Researcher: The target is an iron-binding protein from Alcaligenaceae.

Target sequence: MRYNAQVESYFKQPEHAGVIAIATAKAGSALAGSVQEGAAIKLSLGVDESGVIQQARFQAYGCGATIAAAEYACRWAEGKPVEQLASLTSAELMQALDLPAVKLHSAILAVEVLRDAGSKIVPSQGE

Starting minibinder: DKRKESIAFFNNAMELSKSPPDAKKIIKKIKKAVKDKKLKKALDKVIDKVKDDPDFEDFDKVTESLSKLYKKYYPKYFDNQ

Modelled complex:
Amino acid sequence: MRYNAQVESYFKQPEHAGVIAIATAKAGSALAGSVQEGAAIKLSLGVDESGVIQQARFQAYGCGATIAAAEYACRWAEGKPVEQLASLTSAELMQALDLPAVKLHSAILAVEVLRDAGSKIVPSQGE
Amino acid sequence: DKRKESIAFFNNAMELSKSPPDAKKIIKKIKKAVKDKKLKKALDKVIDKVKDDPDFEDFDKVTESLSKLYKKYYPKYFDNQ
């Protein structure tokens, strides 16, 4: 096994795997992929009144790269305004995790589901 | 019925991300939720291949096997997309 320590940790102990645990002013979620396609990610976002992501969580089925990619996306998203979610690219994710090219689908799926979850957030009070 | 089984399969498969080292436990839950005897036997074979602390490649083989079984036994159920 030749994955770096970050990818190993994200795969074996994905701290953001699960469901949203705190109440937030806004929330959204999305599902991309399927078990039949070999990879699926459900990603949930909890967002405060100012539009900043307070909590990101995921459930995923797929290879270890899929789990690691989803964990990375959640970590990257927390602390960011929702409108910034479109700036994460699959190329950036692949580079950050040093994933081999054959795992590009995992990165694409993670970026797509993150953007989709952001688009489904219920508007906050005071917008 | 087959729709309920496909949903249970999917929901348990999605739990793999919560604790990848517990893959064997998760697959046993899938086996319990499905009714087809041939599928149960195929899931037993997958369980036998699971290592106690699977690395990326070990885990990839498990998920590939599960995906093939899901496609074979529930080919028209994409409700969980």

Modeller: None of these binders has been made or tested; structures and outcomes alike are predictions.

Researcher: What does F56V/D60E/S67Q do to the binder?

Modeller: It ranks about the same, so the start remains the running best. Binder V56 keeps target Y3, E8, F11 and G64 but loses V7 and A65. Binder E60 preserves the salt bridge to target K103 while dropping a hydrogen bond to G64, and binder Q67 bonds to the target backbone at Q36 instead of V35.

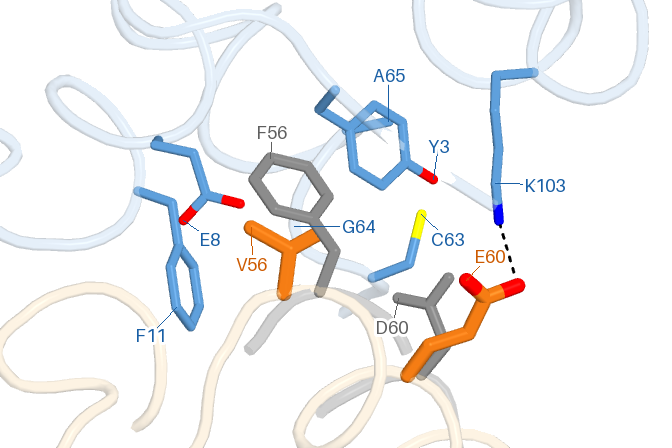
F56V and D60E near target Y3, F11 and K103, with old side chains gray, new ones orange and target residues blue. Dashes in these pictures mark polar contacts in a single prediction; the text goes by what most predictions agree on, which may be fewer bonds.

Researcher: How about P20G/T63L/S67G?

Modeller: That is a large predicted loss, with no reliable binding pose. Binder P20 originally rests on target F11 and P14, while binder T63 and S67 hydrogen-bond to target Y61. The glycines remove side chains and add flexibility, which may loosen both patches.

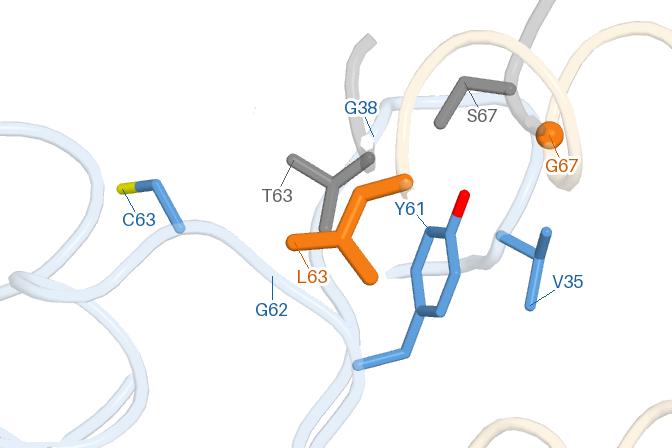
T63L and S67G beside target V35, Y61 and G62.

Researcher: And F59A/D60L?

Modeller: By the model, it is far less likely to bind and cannot be placed with confidence. Alanine lacks the ring that binder F59 lays against target F11, C63 and I67, and leucine cannot replace binder D60's salt bridge to target K103. Either could be responsible.

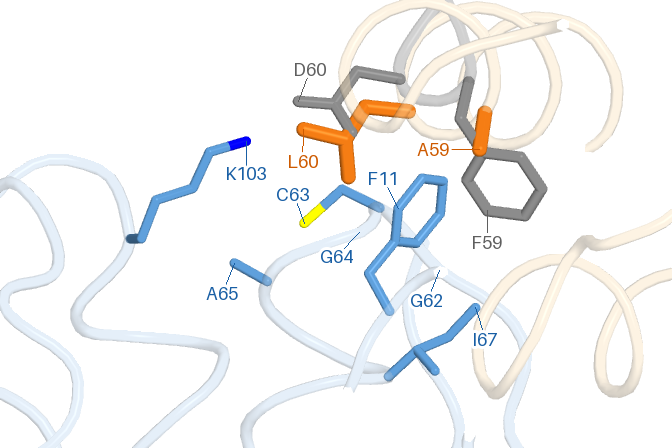
D60L and F59A, overlaid on the earlier pose, near target F11, C63, I67 and K103.

Researcher: What happens with F10V/M14S/L66M?

Modeller: It ranks far lower, and its placement is uncertain. In the running best, binder F10 covers target L31 and V35, binder M14 spans the target strands at A40 to K42 and Q59 to Y61, and binder L66 meets target Y61. Shrinking the first two probably leaves this largely nonpolar surface poorly filled.

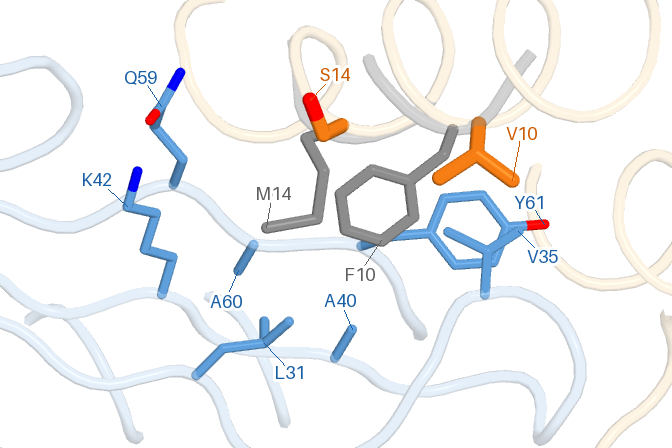
M14S and F10V facing target L31, V35, A40 and Y61.

Researcher: Where does P20N/F56E land?

Modeller: Lower than the running best. Binder N20 leaves target F11 and P14 and only grazes K12. Binder E56 retains just target Y3 and F11 from the phenylalanine's broad patch. The salt bridges to target K12 and K103 also disappear, as does binder S17's backbone bond to target A60, suggesting a wider shift.

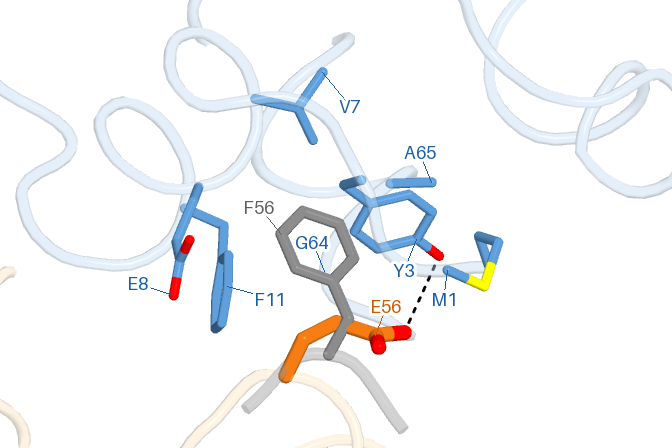
F56E among target Y3, V7, E8 and F11.

Researcher: What about D53W/D60F/F78H?

Modeller: A predicted loss. Binder W53 finds no stable partner, F60 merely rests on target C63, and binder H78 nearly loses target Q36. Replacing the aspartates removes the salt bridges to target K12 and K103, and new hydrogen bonds to the target backbone at G62 and V35 apparently do not compensate.

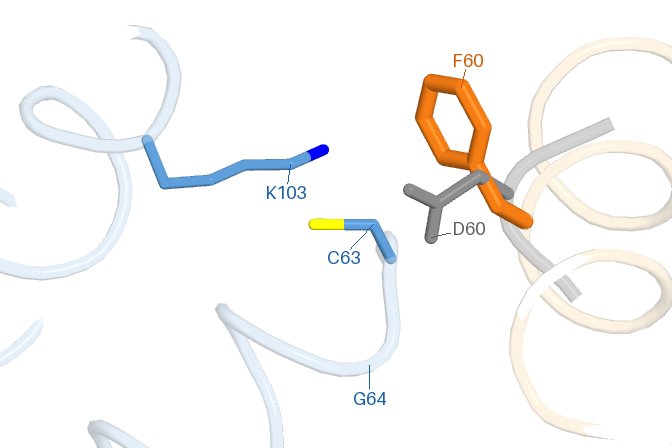
D60F beside target C63, G64 and K103.

Researcher: How does F56L/L66P fare?

Modeller: It ranks far lower, with no dependable pose. Leucine offers less surface than binder F56 to the patch around target Y3 and F11. The likelier culprit is proline, which replaces binder L66 against target Y61 and could kink the binder's fourth helix, though the edits are not separated.

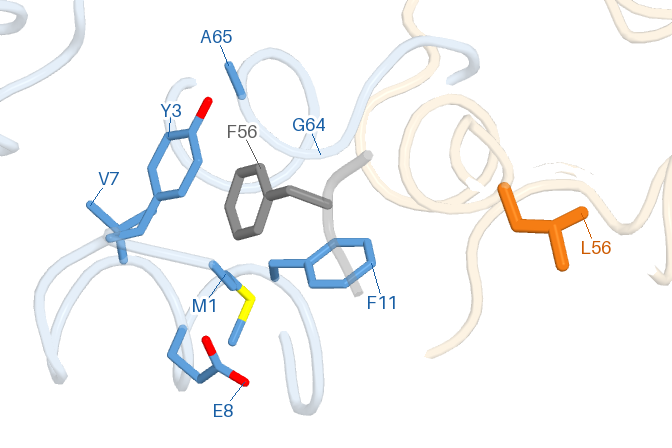
F56L, superimposed on the earlier pose, near target Y3, E8 and F11.

Researcher: And F56E/K71V?

Modeller: The model finds it less likely to bind. Binder E56 now packs only against target Y3 and brings its negative charge near target E8, which may repel it. Binder V71 still touches target Q36, but binder Y70 no longer does.

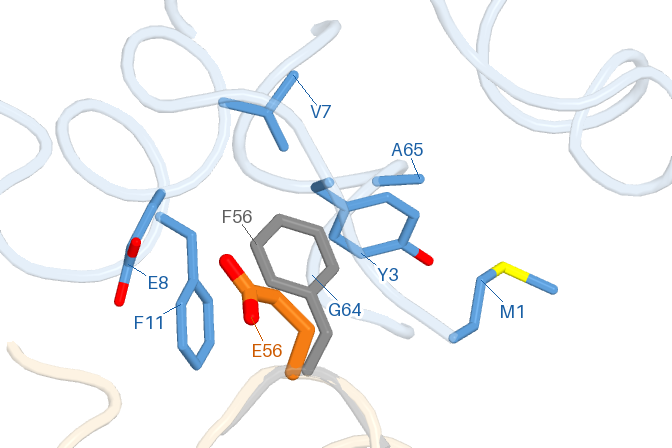
F56E with target Y3, E8 and F11.

Researcher: What comes of M14F/D60S/L66I?

Modeller: A large predicted loss, without a trustworthy pose. A rigid ring may not fit where flexible binder M14 lies across the target strands. Serine also removes the charge that pairs with target K103, and isoleucine changes the shape offered to target Y61.

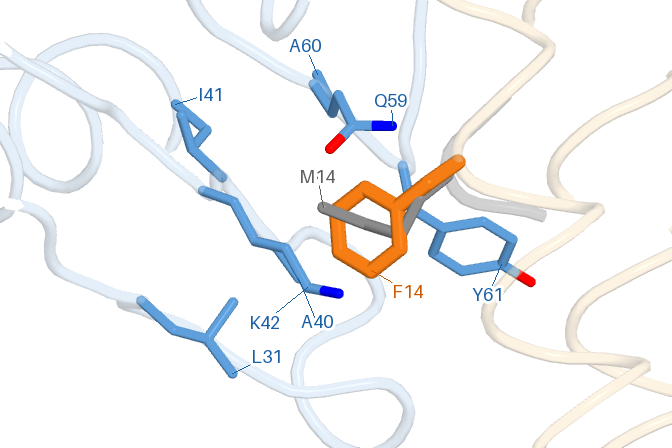
M14F against target A40, K42, Q59 and Y61.

Researcher: How about A13L/F56E/F59Y?

Modeller: It ranks higher and becomes the running best. Binder L13 reaches target V35 as well as Y61, binder Y59 keeps the ring contacts with target F11, C63 and I67, and binder K71 gains a bond to target Q36's backbone. Some contacts go, including binder L66's with target Y61. Binder E56 still sits near the like charge of target E8 and appears in two lower-ranked designs, so the other edits plausibly outweigh it.

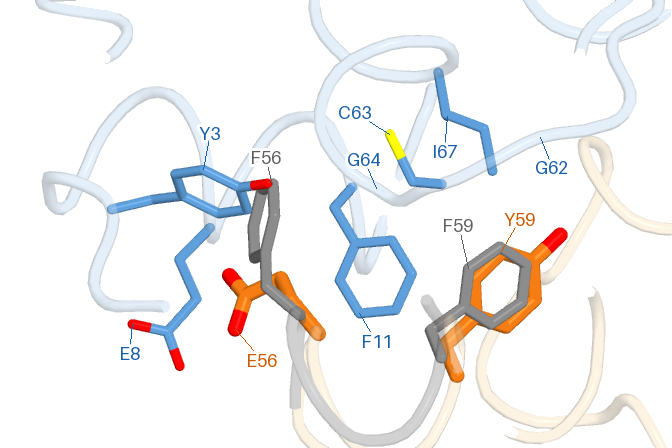
F56E and F59Y near target E8, F11, C63 and I67.

Researcher: From that design, what does S17T/P21E/S67L do?

Modeller: Binding becomes far less likely, by the model, and no clear pose emerges. Binder S17 hydrogen-bonds to target A60's backbone, binder P21 touches target K12, and binder S67 bonds to target Y61. Threonine may crowd the first site, and leucine removes the hydroxyl from the last.

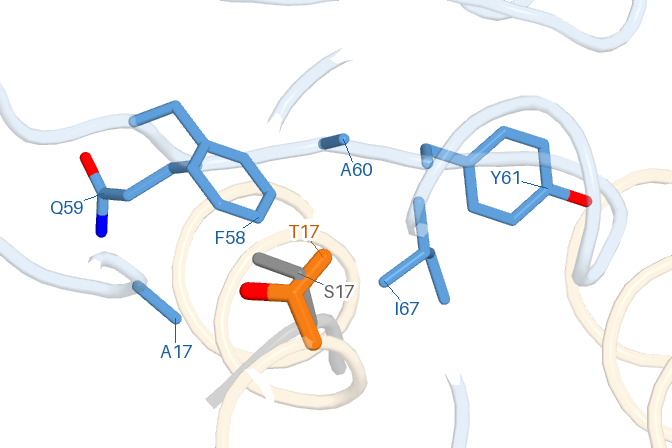
S17T beside target F58, A60 and I67.

Researcher: And L13V/E56P/Y59W?

Modeller: A predicted gain, and all three edits carry forward. Binder W59 stays on target F11 and adds a hydrogen bond to G62's backbone, as its indole NH allows. Binder P56 lies against target Y3, E8 and F11 without the charge conflict, and proline is often comfortable near a helix's start. Neighbouring binder E57 now engages target R2 and Y3, while binder V13 keeps target Y61 but gives up V35. No single edit can take the credit.

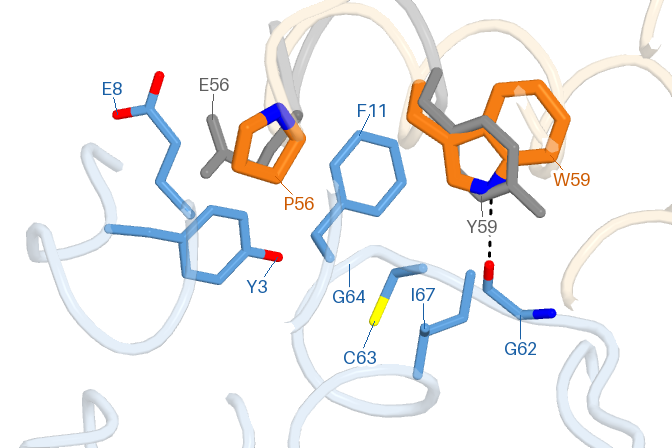
Y59W and E56P facing target Y3, E8, F11 and G62.

Researcher: Where does F10W/D53M/S67D rank?

Modeller: Far lower. Binder W10 shifts from target L31 toward S34 and A40, keeping V35, and binder M53 loses the salt bridge to target K12. Binder D67 retains a side-chain bond to target Y61 but loses the backbone one. Packing on target I41 and I67 also suffers, so the bulkier ring may be displacing the binder's first helix.

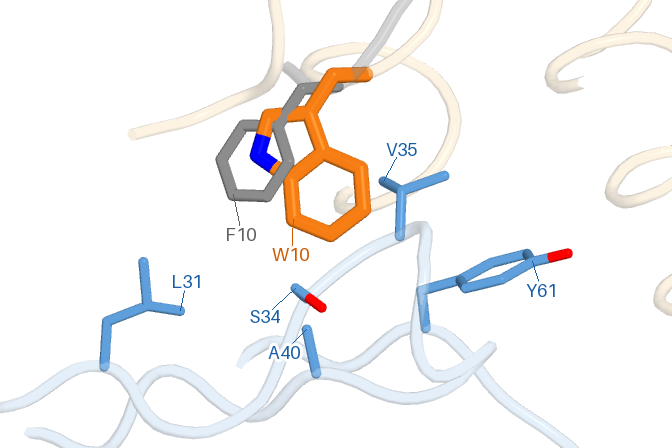
F10W among target L31, S34, V35 and A40.

Researcher: What about M14L/P56D/D60N?

Modeller: It is less likely to bind, by the model. Binder L14 keeps target Q59 and A60 but no longer reaches A40 to K42. Binder D56 hydrogen-bonds to target Y3 and G64, but binder N60 gives up those same bonds, and binder E57 lets go of target R2 and Y3. Both ends of the interface seem to loosen.

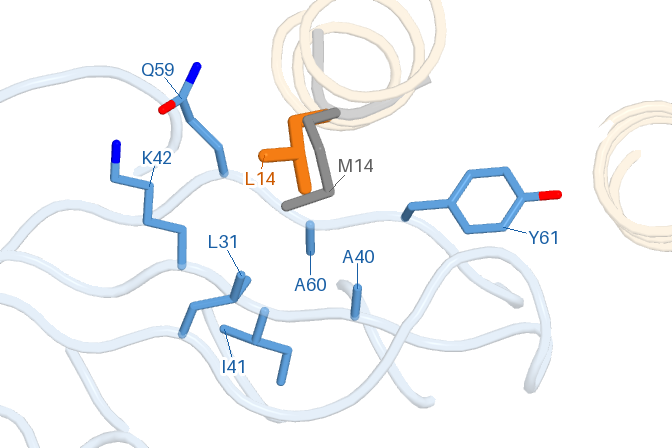
M14L across from target A40, I41, K42, Q59 and A60.

Researcher: How does D53E/P54L/E57W compare?

Modeller: It ranks lower. Binder E53 keeps the charge yet loses the salt bridge to target K12, suggesting that length matters there. Binder L54 gains packing on target F11, but binder W57 trades target R2 and Y3, including a hydrogen bond, for M1 at the chain's tip.

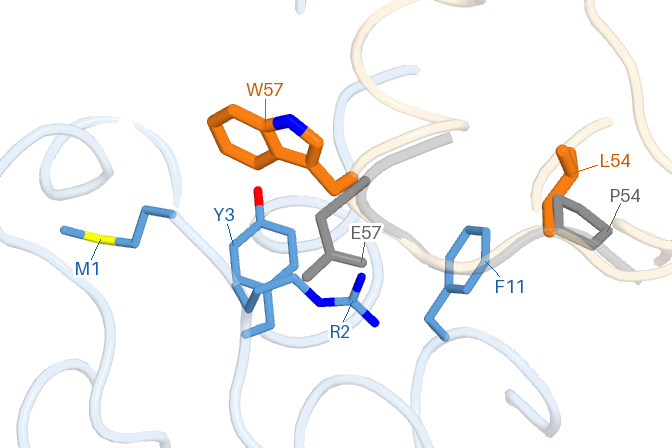
E57W and P54L near target M1, R2, Y3 and F11.

Researcher: And M14Y/T63S/S67V?

Modeller: The predicted loss is large. Binder Y14 picks up target Y61 but loses I41 and K42, and binder F10 leaves target L31. Binder S63 no longer packs against target Y61 and G62, and binder V67 has no hydroxyl for that tyrosine. The backbone bonds to target Y61 survive, apparently insufficient by themselves.

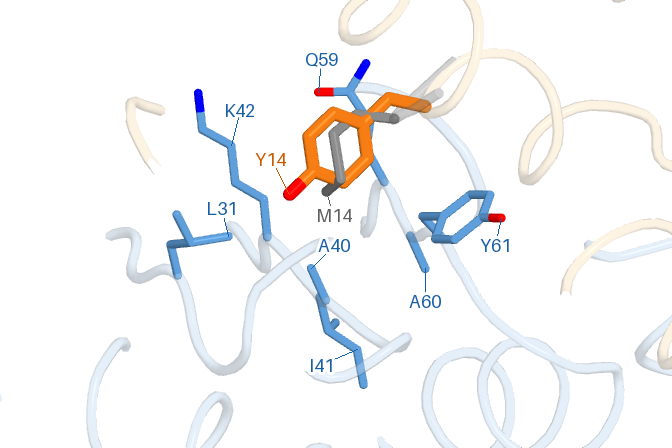
M14Y beside target A40, I41, K42 and Y61.

Researcher: What does V13L/Y70H give?

Modeller: A predicted loss. Binder L13 regains target V35, while binder H70 keeps V35 but loses target Q36. Binder S17 also shifts from target I67 toward F58. Leucine at 13 is part of an earlier gain, which casts suspicion on the histidine, although the surrounding residues now differ.

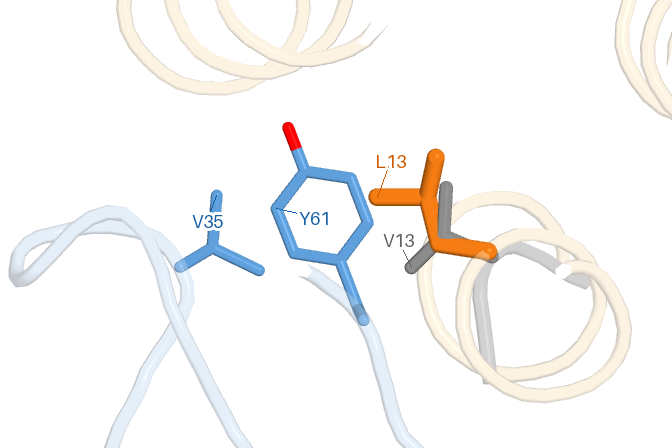
V13L with target V35 and Y61.

Researcher: How about F10K/D60Y/D79V?

Modeller: It ranks far lower and has no convincing pose. Lysine puts a charge where binder F10 meets nonpolar target L31 and V35. Tyrosine removes the carboxylate of binder D60, which bonds to target Y3 and G64. Binder D79 only brushes target Q36, so its replacement probably matters less.

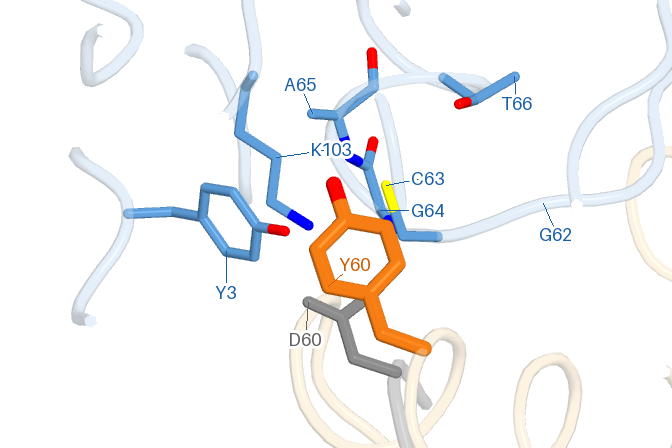
D60Y, laid onto the earlier pose, near target Y3, C63, G64 and K103.

Researcher: And T63I/F78K?

Modeller: The model finds it more likely to bind, and it becomes the running best. Binder I63 keeps threonine's backbone bond to target Y61 and its packing on Y61 and G62. Binder K78, like the phenylalanine, hardly reaches target Q36, though the backbone of binder P75 gains a bond to it. Isoleucine may suit the tyrosine ring by being branched like threonine but less polar; the contacts alone do little to explain the gain.

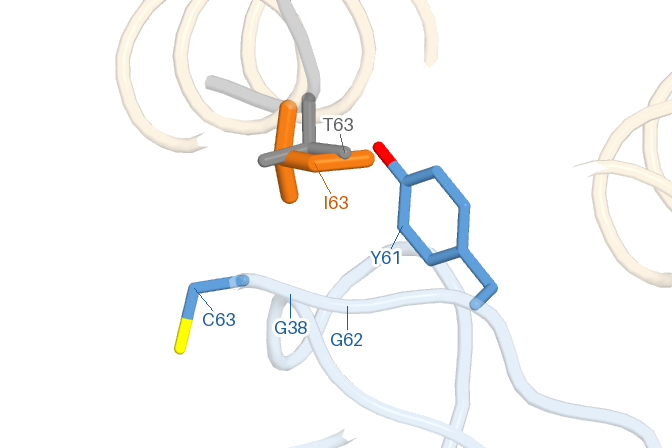
T63I next to target G38, Y61, G62 and C63.

Researcher: Which design is best overall?

Modeller: That one, which ranks far above the start and has a confidently predicted interface. It carries A13V/F56P/F59W/T63I/F78K.

Final sequence: DKRKESIAFFNNVMELSKSPPDAKKIIKKIKKAVKDKKLKKALDKVIDKVKDDPDPEDWDKVIESLSKLYKKYYPKYKDNQ

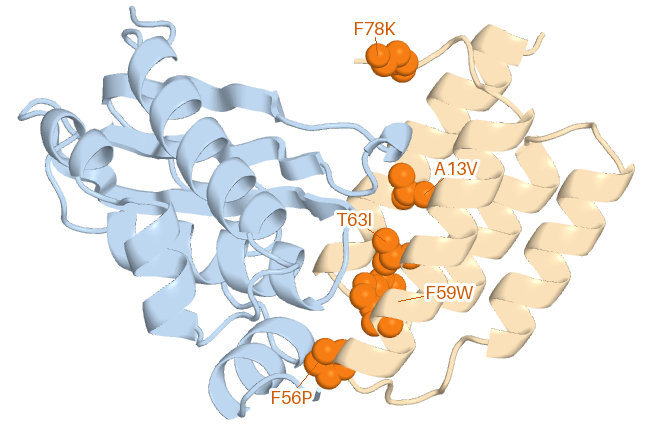
The final complex, with the target pale blue, the binder pale orange and side chains that differ from the start as orange spheres.

Researcher: What does this target want from a binder?

Modeller: The edits come in groups, so preferences at single positions are inferences. The predictions favor surrounding target Y61 with nonpolar side chains, here binder V13, M14, L16, I63 and L66, plus a hydrogen bond from binder S67. On the first helix, they favor phenylalanine at 10 against target L31 and V35, flexible methionine at 14 across the strands, and a small serine at 17 bonding to target A60.

On the fourth helix, they favor an aromatic at 59 against target F11, with tryptophan also bonding to G62, and proline at 56 beside target Y3 and E8. Binder Y70 covers target V35 and Q36. Acidic residues complete the interface: binder D53 and D60 pair with target K12 and K103, and binder E57 rests on target R2.

The predictions disfavor designs that remove those acids, replace binder F10 or M14, strip the ring from 59, or put glycine or proline in the middle of the fourth helix. Position 56 is more tolerant, though a negative charge there is probably best avoided so close to target E8.